The target is Immunity protein 10 of a polymorphic toxin system from Undibacterium.

Target sequence: MIIQFSASEAAMDTEYETVTTGVTNGEEYLLFQRHEIHGDEDDTGVYIEYQDQCQAGENIVASVSLSRNLLTVILAAPLYQRKEISSFEICLNISDAQFTALRQGLEFTFWDRMDQLLIVE

Starting minibinder sequence: MNVKTKEDLKEFGKALYKFSKEMKYNARQLVKVQTLLGYIRRIIEKGLEEGKDNTFKVEVVPKDENGLVLDIIITDPKGEEVVFRLDLN

The two are predicted to dock like this:
């Protein structure tokens, strides 16, 4: 199943040695998390979450494609719940500043696996 | 809420998101909440794995009418409290 929604906002935050990058429209969200310290004991990889922590997974992302108006995420393994979800296609209606934050957050999140992240100009 | 298992912690996260949705948090507010929850999750999961009969208590205490200032209170198995203040203004 492909989850599709339009995001009107995007943000990145760094606190408590955790980097969170997310998109939302106020009803739905998709976010990623990564430990801030590269190679640290607590750095267990890429975390993804859709709507709540029961619809999440660690190291289950196959690829992310980001253009100015579209975020596409393909899963290599299922979320903990809602295992029928295989991908996300998220239309981006966000500001240039929010897009920059989204791009920067994803680049940080995938720092050691950049072949999974495609930035489309 | 009492947290004895990883499943209890996930239920806390679900409750916190429902609260976030009721308060209509924007993306910046949402990611700040989820950043703290990610940190809390990492700490509590380690604590649950390190000992038998470890029970944590996790509470959300709104400090304003709009739910934009929250205290997240964690009580460890020894009864010691740590308070995290989220200011989402």
């Amino acid at each position: 199943m492909i989850i599709q929604f339009s995001a009107s906002e995007a943000a990145m935050d760094t606190e408590y040695e955790t980097v969170t990058t997310g998109v939302t429209n106020g009803e739905e969200y998709l976010l990623f998390q990564r430990h801030e310290i590269h190679g640290d004991e607590d750095d267990t990889g890429v975390y993804i979450e859709y709507q709540d922590q029961c619809q999440a997974g660690e190291n289950i992302v196959a690829s992310v494609s980001l253009s100015r108006n579209l975020l596409t995420v393909i899963l290599a393994a299922p979320l903990y719940q809602r295992k029928e979800i295989s991908s996300f296609e998220i239309c981006l209606n966000i500001s240039d500043a929010q897009f920059t934050a989204l791009r920067q957050g994803l680049e940080f999140t995938f720092w050691d696996r950049m072949d999974q992240l495609l930035i489309v100009e | 809420m009492n947290v004895k298992t990883k499943e209890d912690l996930k239920e806390f996260g679900k409750a916190l998101y429902k609260f976030s949705k009721e308060m209509k948090y924007n993306a910046r507010q949402l990611v700040k909440v989820q950043t703290l929850l990610g940190y809390i999750r990492r700490i509590i999961e380690k604590g649950l794995e390190e000992g038998k009969d470890n029970t944590f208590k996790v509470e959300v205490v709104p400090k304003d009418e709009n739910g934009l200032v929250l205290d997240i209170i964690i009580t460890d198995p020894k009864g010691e409290e740590v308070v995290f203040r989220l200011d989402l203004n």

All structures and binding effects described here are computed predictions, not measurements.

## Candidate 1

The starting binder is the first template, the best design so far against which a candidate is compared. It receives p.Glu7Tyr and p.Lys14Ile in helix 1 and p.Gln34Arg in helix 2. Glu7 grazes target Tyr80, Lys14 rests against target Asp52, and Gln34 contacts target Leu31 while its backbone hydrogen-bonds to target Gln33.

Predicted affinity is essentially unchanged, and the template stays. Tyr7 finds no stable partner, Ile14 still meets target Asp52, and Arg34 adds a salt bridge to target Glu49. Binder Lys10 loses target Tyr80, and binder Arg41 loses its hydrogen bond to target Gln33, so gains and losses may cancel.

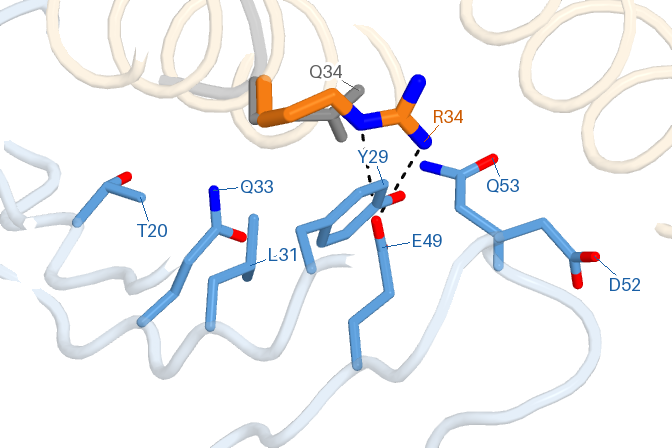
The p.Gln34Arg site, with the old side chain in gray, the new one in orange, and target residues including Leu31, Gln33 and Glu49 in blue. Dashes in these pictures mark polar contacts in a single prediction; some don't hold up in repeat predictions, and the text doesn't count them.

## Candidate 2

In helix 2, p.Leu37Tyr replaces a leucine that lies against target Gln53.

The candidate ranks lower and is set aside. Tyr37 touches the same glutamine, and binder Tyr17 gains a hydrogen bond to target Gln51. These contacts do not explain the decline, although the larger ring may fit less comfortably.

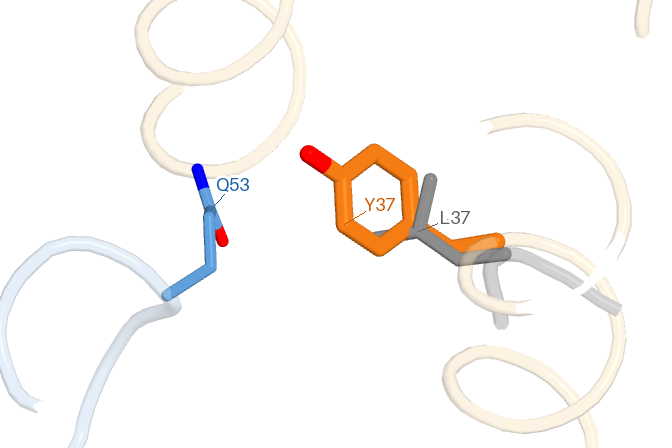
The p.Leu37Tyr site beside target Gln53.

## Candidate 3

The substitution p.Lys10Phe alters a helix 1 residue that contacts target Cys54 and Tyr80.

No clear change in affinity is predicted, so the template keeps Lys10. Phe10 retains target Cys54 but exchanges Tyr80 for Gln53, which binder Arg41 now also touches. The exchange appears to be roughly even.

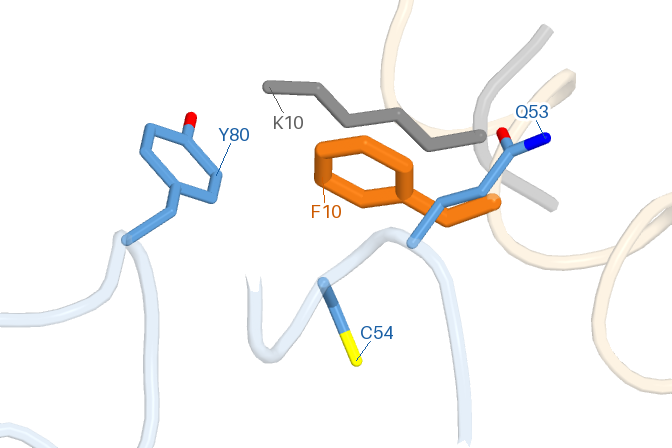
The p.Lys10Phe site with target Gln53, Cys54 and Tyr80.

## Candidate 4

Binder Arg41, in helix 2, hydrogen-bonds to target Gln33 and leans on target Tyr47. Here it undergoes p.Arg41Lys.

The candidate ranks level with the template, which is retained. Lys41 hydrogen-bonds to target Tyr47 and contacts Gln53. Another long, flexible, positively charged side chain can apparently serve by finding a different partner.

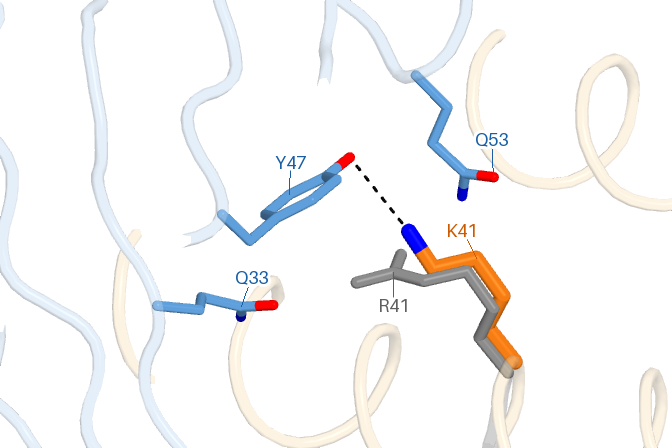
The p.Arg41Lys site with target Gln33, Tyr47 and Gln53.

## Candidate 5

With p.Arg41Tyr, an aromatic residue replaces the same arginine next to target Gln33 and Tyr47.

This substitution is expected to reduce affinity and is not kept. Tyr41 contacts only target Gln53 and makes no hydrogen bond. Binder Lys10 also loses target Tyr80, and binder Thr35 its bond to target Asp13. Unlike arginine or lysine, the rigid, neutral ring seems unable to reach a polar partner here.

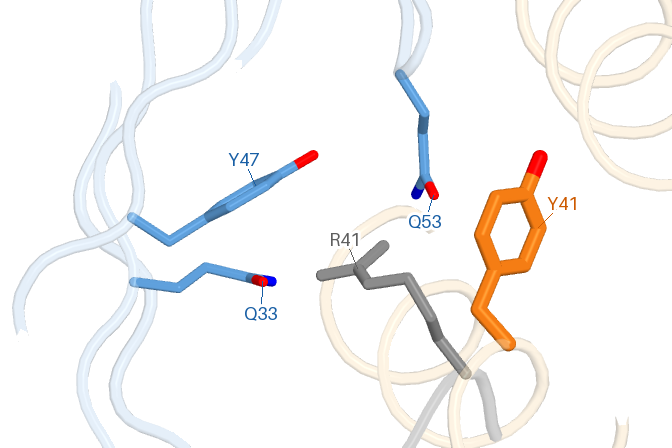
The p.Arg41Tyr site with target Gln33, Tyr47 and Gln53.

## Candidate 6

The substitution p.Arg28Ser shortens a helix 2 residue that only brushes target Ala11.

Predicted affinity holds steady, and the template is unchanged. Ser28 is equally marginal, suggesting that this side chain contributes little. Binder Lys32 loses its salt bridge to target Glu15 without evident cost.

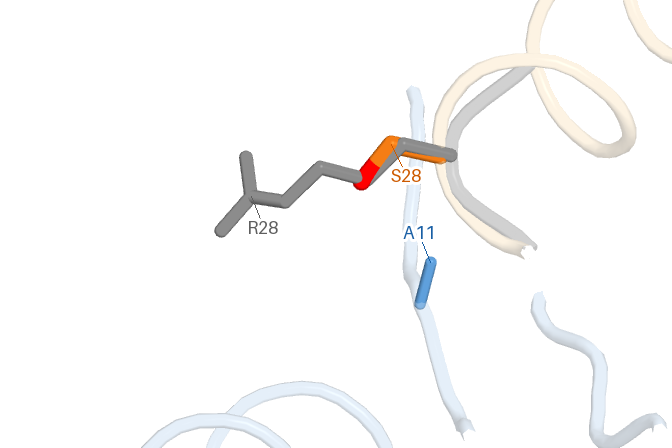
The p.Arg28Ser site beside target Ala11.

## Candidate 7

Binder Thr35, in helix 2, hydrogen-bonds to target Asp13 and Thr20 and sits against Glu15 and Thr18. The candidate carries p.Thr35Asn.

It ranks about the same, so Thr35 remains. Asn35 preserves these interactions and also bonds to the backbone of target Asp13 and Thr20. Like a hydroxyl, its amide can donate and accept hydrogen bonds, which probably makes it an adequate stand-in.

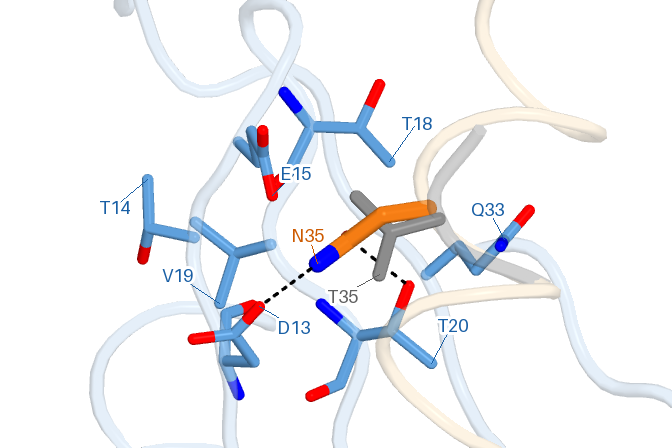
The p.Thr35Asn site with target residues including Asp13, Glu15, Thr18 and Thr20.

## Candidate 8

In helix 2, p.Leu30Phe enlarges a hydrophobic residue that contacts target Thr24 and Tyr29.

Predicted affinity is much higher, and this candidate becomes the template. Phe30 lies against target Tyr29 and Leu31, leaving Thr24. Its broad ring probably covers this nonpolar patch of the target's sheet better than leucine does. The gain comes even though binder Lys10 loses target Tyr80 and binder Leu37 loses target Gln53.

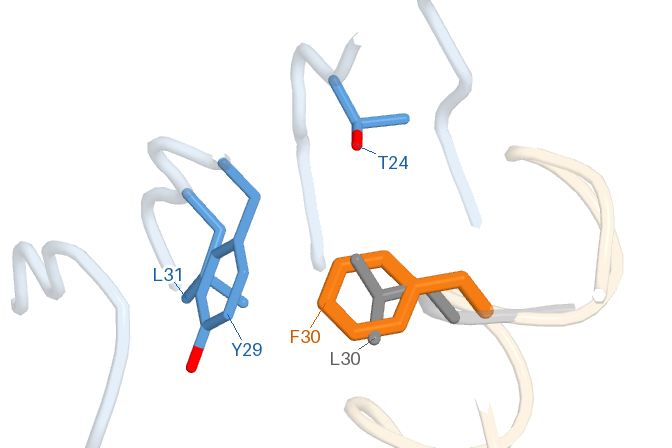
The p.Leu30Phe site with target Thr24, Tyr29 and Leu31.

## Candidate 9

The substitution p.Lys24Gly removes a side chain from a binder loop, where it has no lasting contact with the target.

The effect on predicted affinity is negligible, and the template keeps Lys24. Gly24 also stays clear of the target, and the loop seems to tolerate the added flexibility.

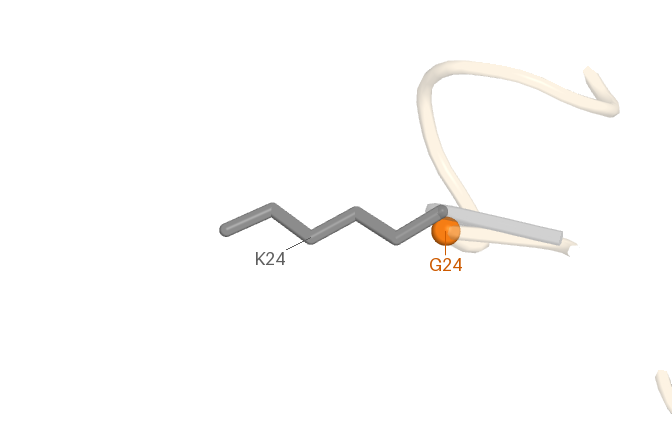
The p.Lys24Gly site, with no target residue close enough to be drawn.

## Candidate 10

This candidate combines p.Lys14Arg and p.Ala15Leu in helix 1 with p.Ile43Val in helix 2. Lys14 rests against target Asp52, whereas Ala15 and Ile43 make no sustained target contact.

The combination is expected to enhance affinity, and all three substitutions enter the template. Arg14 adds a salt bridge to target Asp52, and binder Arg42 gains contact with target Asp42. Leu15 and Val43 remain off the interface. Pairing a guanidinium group with a carboxylate is a plausible source of the gain, but changes in the binder's own packing could also contribute, and no substitution is tested alone.

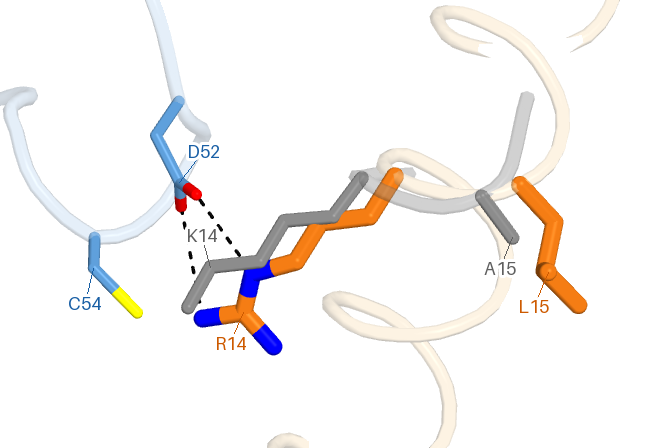
The p.Lys14Arg and p.Ala15Leu sites with target Asp52 and Cys54.

## Candidate 11

The substitution p.Thr35Ala removes the helix 2 hydroxyl that bonds to target Asp13 and Thr20, beside Glu15 and Thr18.

Predicted affinity is much lower, and the candidate is dropped. Ala35 makes only glancing contacts and no hydrogen bonds. Binder Leu86 gains target Tyr16, but binder Arg42 loses its bond to that residue's backbone and its contact with target Asp42, while binder Lys10 loses target Gln53. Since asparagine is tolerated, position 35 probably needs a compact side chain capable of hydrogen bonding.

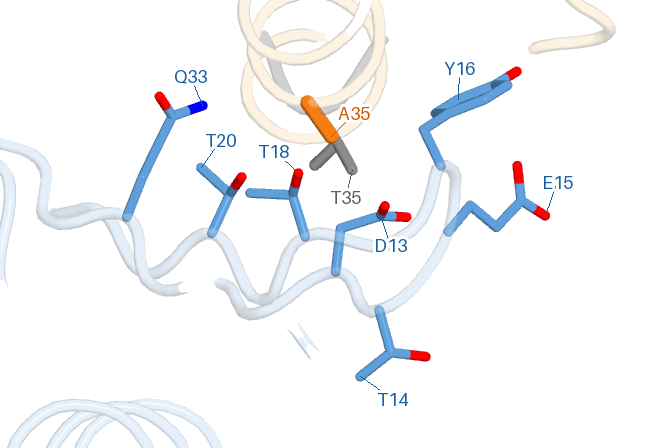
The p.Thr35Ala site with target residues including Asp13, Glu15, Thr18 and Thr20.

## Candidate 12

Binder Gly13, in helix 1, lies just within reach of target Gln53. The substitution p.Gly13Tyr places a large ring there.

The candidate ranks far lower, and glycine is retained. Tyr13 makes fuller contact with target Gln53, while binder Arg42 loses target Asp42. These changes hardly account for so large a decline. The ring may crowd a space that glycine leaves open.

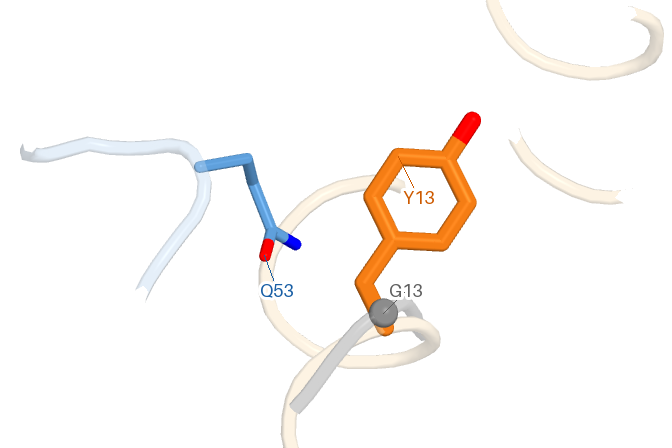
The p.Gly13Tyr site beside target Gln53.

## Candidate 13

In strand 4 of the binder, p.Leu86Gly replaces a leucine that only skims target Tyr16.

A large reduction in affinity is expected, so Leu86 stays. Gly86 has no stable target contact, and binder Arg42 again loses target Asp42. So little direct contact is lost that the cause may be internal: glycine favors strands poorly and could leave a cavity in the binder.

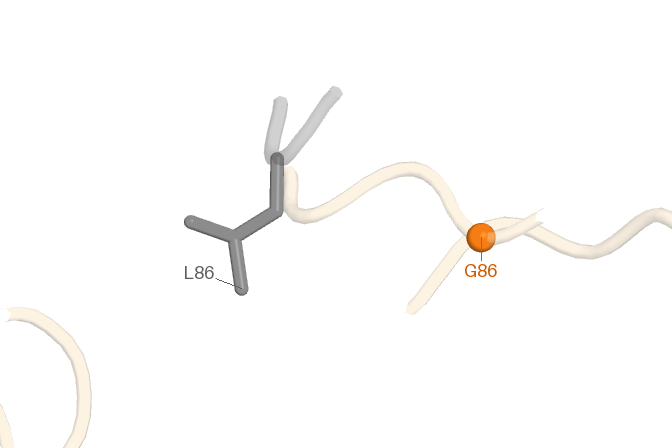
The p.Leu86Gly site, with the old binder superimposed on the new pose and no target residue near enough to be drawn.

## Candidate 14

Binder Val31, in helix 2, nestles against target Ala11, Met12, Asp13 and Thr20. Here it undergoes p.Val31Pro.

Predicted affinity is far lower, and the substitution is discarded. Pro31 keeps only target Asp13 and Thr20. Binder Ala27 loses its contact and backbone hydrogen bond with target Glu9, and binder Tyr17 its bond to the backbone of target Glu27. New contacts with target Gly22, Cys54 and Tyr80 do not compensate. Proline lacks a backbone amide hydrogen and probably distorts this part of the helix.

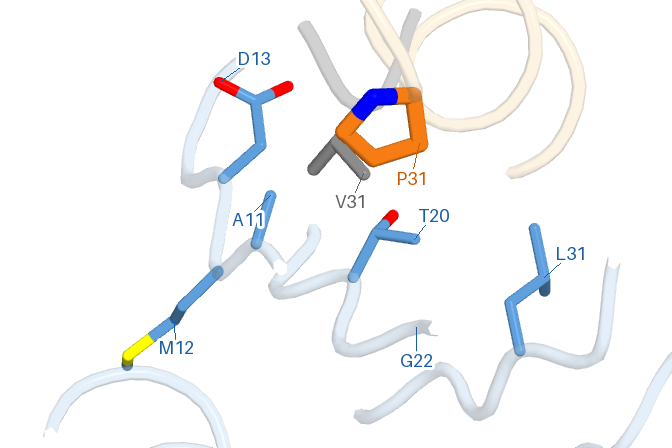
The p.Val31Pro site with target residues including Ala11, Met12, Asp13 and Thr20.

## Candidate 15

The substitution p.Lys32Tyr neutralizes a helix 2 residue that forms salt bridges with target Asp13 and Glu15.

This candidate ranks well below the template, which stands. Tyr32 touches both acidic residues but cannot pair with their charges, and binder Thr35 loses its hydrogen bond to target Asp13. Positive charge likely matters here. Because the bridge to Glu15 disappears harmlessly in candidate 6, Asp13 may be the more important partner.

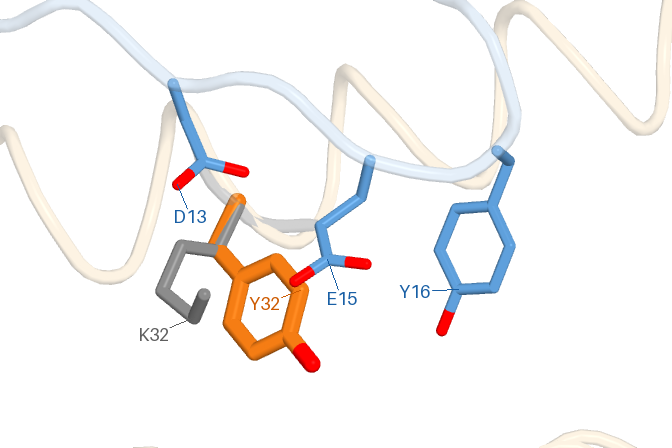
The p.Lys32Tyr site with target Asp13, Glu15 and Tyr16.

## Candidate 16

Here p.Arg14Val in helix 1 accompanies p.Gln34Arg and p.Arg42Ala in helix 2. Arg14 forms a salt bridge with target Asp52, and Gln34 engages target Leu31 and Gln33. Arg42 hydrogen-bonds to target Thr18 and the Tyr16 backbone and contacts target His35 and Asp42.

Together they are expected to reduce affinity sharply, and none is carried forward. Val14 touches target Asp52 without a salt bridge, Ala42 loses its hold on the target, and Arg34 again pairs with target Glu49. Binder Leu37 regains target Gln53, while binder Val31 loses target Met12. Removing the arginines probably outweighs the new bridge, although the individual effects cannot be separated.

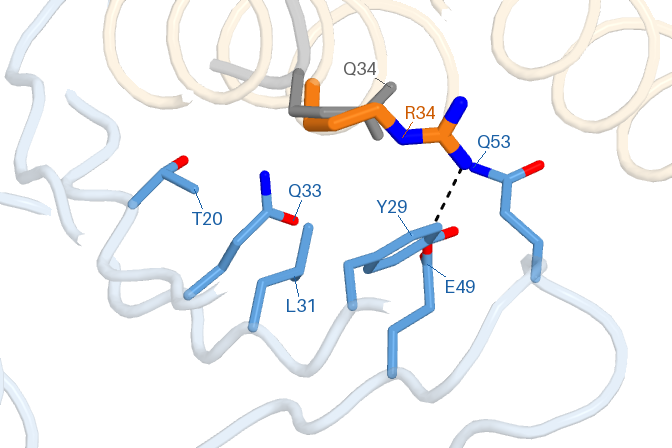
The p.Gln34Arg site with target residues including Leu31, Gln33 and Glu49.

## Candidate 17

The substitution p.Lys10Phe returns on the current template, where this helix 1 lysine contacts target Gln53 and Cys54.

Predicted affinity is higher, and the candidate becomes the template. Phe10 keeps both partners, the backbone of binder Leu9 gains a hydrogen bond to target Gln53, and binder Leu37 also meets that glutamine. The ring may seat helix 1 more snugly against this target loop. The contrast with candidate 3 suggests that the benefit depends on the substitutions adopted since.

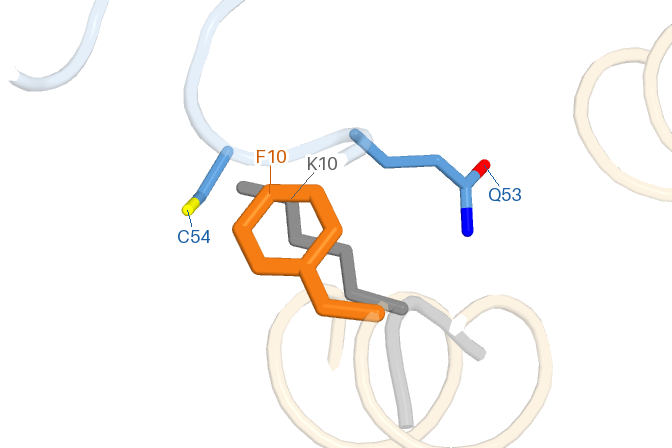
The p.Lys10Phe site with target Gln53 and Cys54.

## Candidate 18

With p.Phe10Thr, a small polar residue replaces the helix 1 ring lying against target Gln53 and Cys54.

The candidate ranks lower, so Phe10 is kept. Thr10 reaches only target Cys54. Although binder Arg41 gains contact with target Gln53, hydrogen bonds are lost from binder Leu9 to target Gln53, binder Arg41 to target Gln33, and binder Arg42 to the target Tyr16 backbone. Threonine is probably too short to brace the loop.

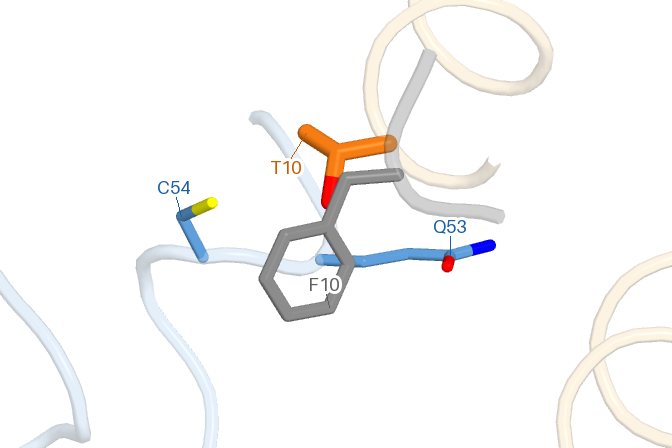
The p.Phe10Thr site with target Gln53 and Cys54.

## Candidate 19

The substitution p.Phe30Leu restores the original helix 2 residue in place of a ring that now contacts only target Tyr29.

Predicted affinity is much lower, and the reversion is not adopted. Leu30 touches target Thr24 and Tyr29, while binder Leu9 loses its bond to target Gln53 and binder Arg42 loses target Asp42. Leucine has more partners yet fares worse, which suggests that the fit of the ring against Tyr29 is what counts.

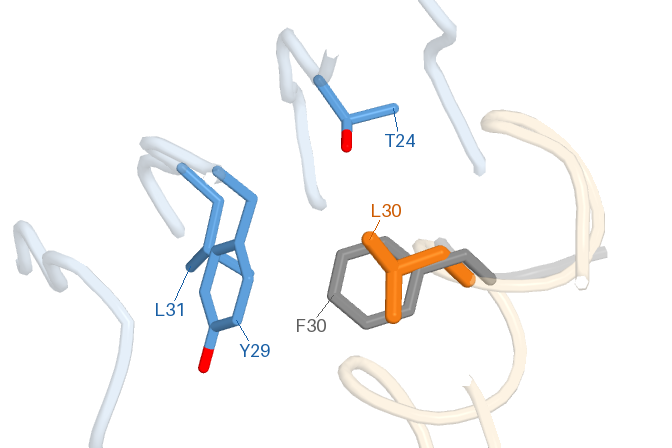
The p.Phe30Leu site with target Thr24, Tyr29 and Leu31.

## Final design and target preferences

Candidate 17 is the best design overall. It carries p.Lys10Phe, p.Lys14Arg, p.Ala15Leu, p.Leu30Phe and p.Ile43Val, has a confidently modeled interface, and ranks far higher than the starting binder.

Final sequence: MNVKTKEDLFEFGRLLYKFSKEMKYNARQFVKVQTLLGYIRRVIEKGLEEGKDNTFKVEVVPKDENGLVLDIIITDPKGEEVVFRLDLN

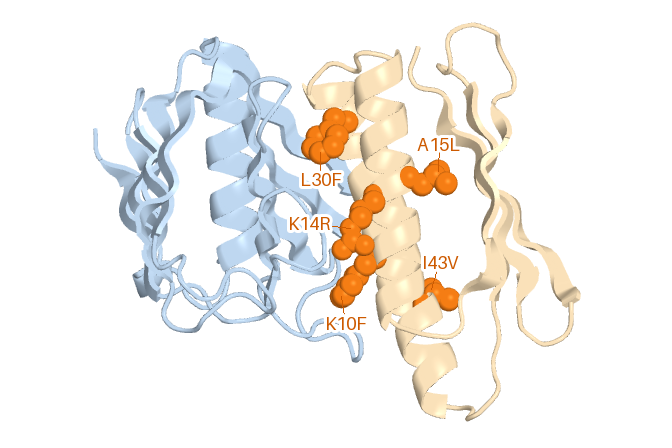
The final complex, with the target in pale blue, the binder in pale orange, and side chains that differ from the start as orange spheres.

The predictions favor an intact helix 2 that combines nonpolar packing with polar anchors. Phenylalanine at binder position 30, against target Tyr29, has the strongest support, with Val31 lying alongside on target Ala11, Met12, Asp13 and Thr20. Position 35 suits threonine or asparagine, bonding to target Asp13 and Thr20. Positive side chains are favored at position 32, facing target Asp13 and Glu15, and at position 41, near target Gln33 and Tyr47.

In helix 1, the predictions favor Phe10 against target Gln53 and Cys54 once the other substitutions are present. Binder Arg14, at target Asp52, and binder Arg42, at target Tyr16 and Thr18, also appear worth keeping, though both are tested only in combinations. Binder Tyr17, Lys21, Ala27, Leu36, Tyr39, Lys46 and Phe84 contribute further modeled contacts but are never varied.

The predictions disfavor tyrosine at binder positions 13, 32, 37 and 41, proline at 31, alanine at 35, threonine at 10, and glycine at 86, even though that last position hardly meets the target.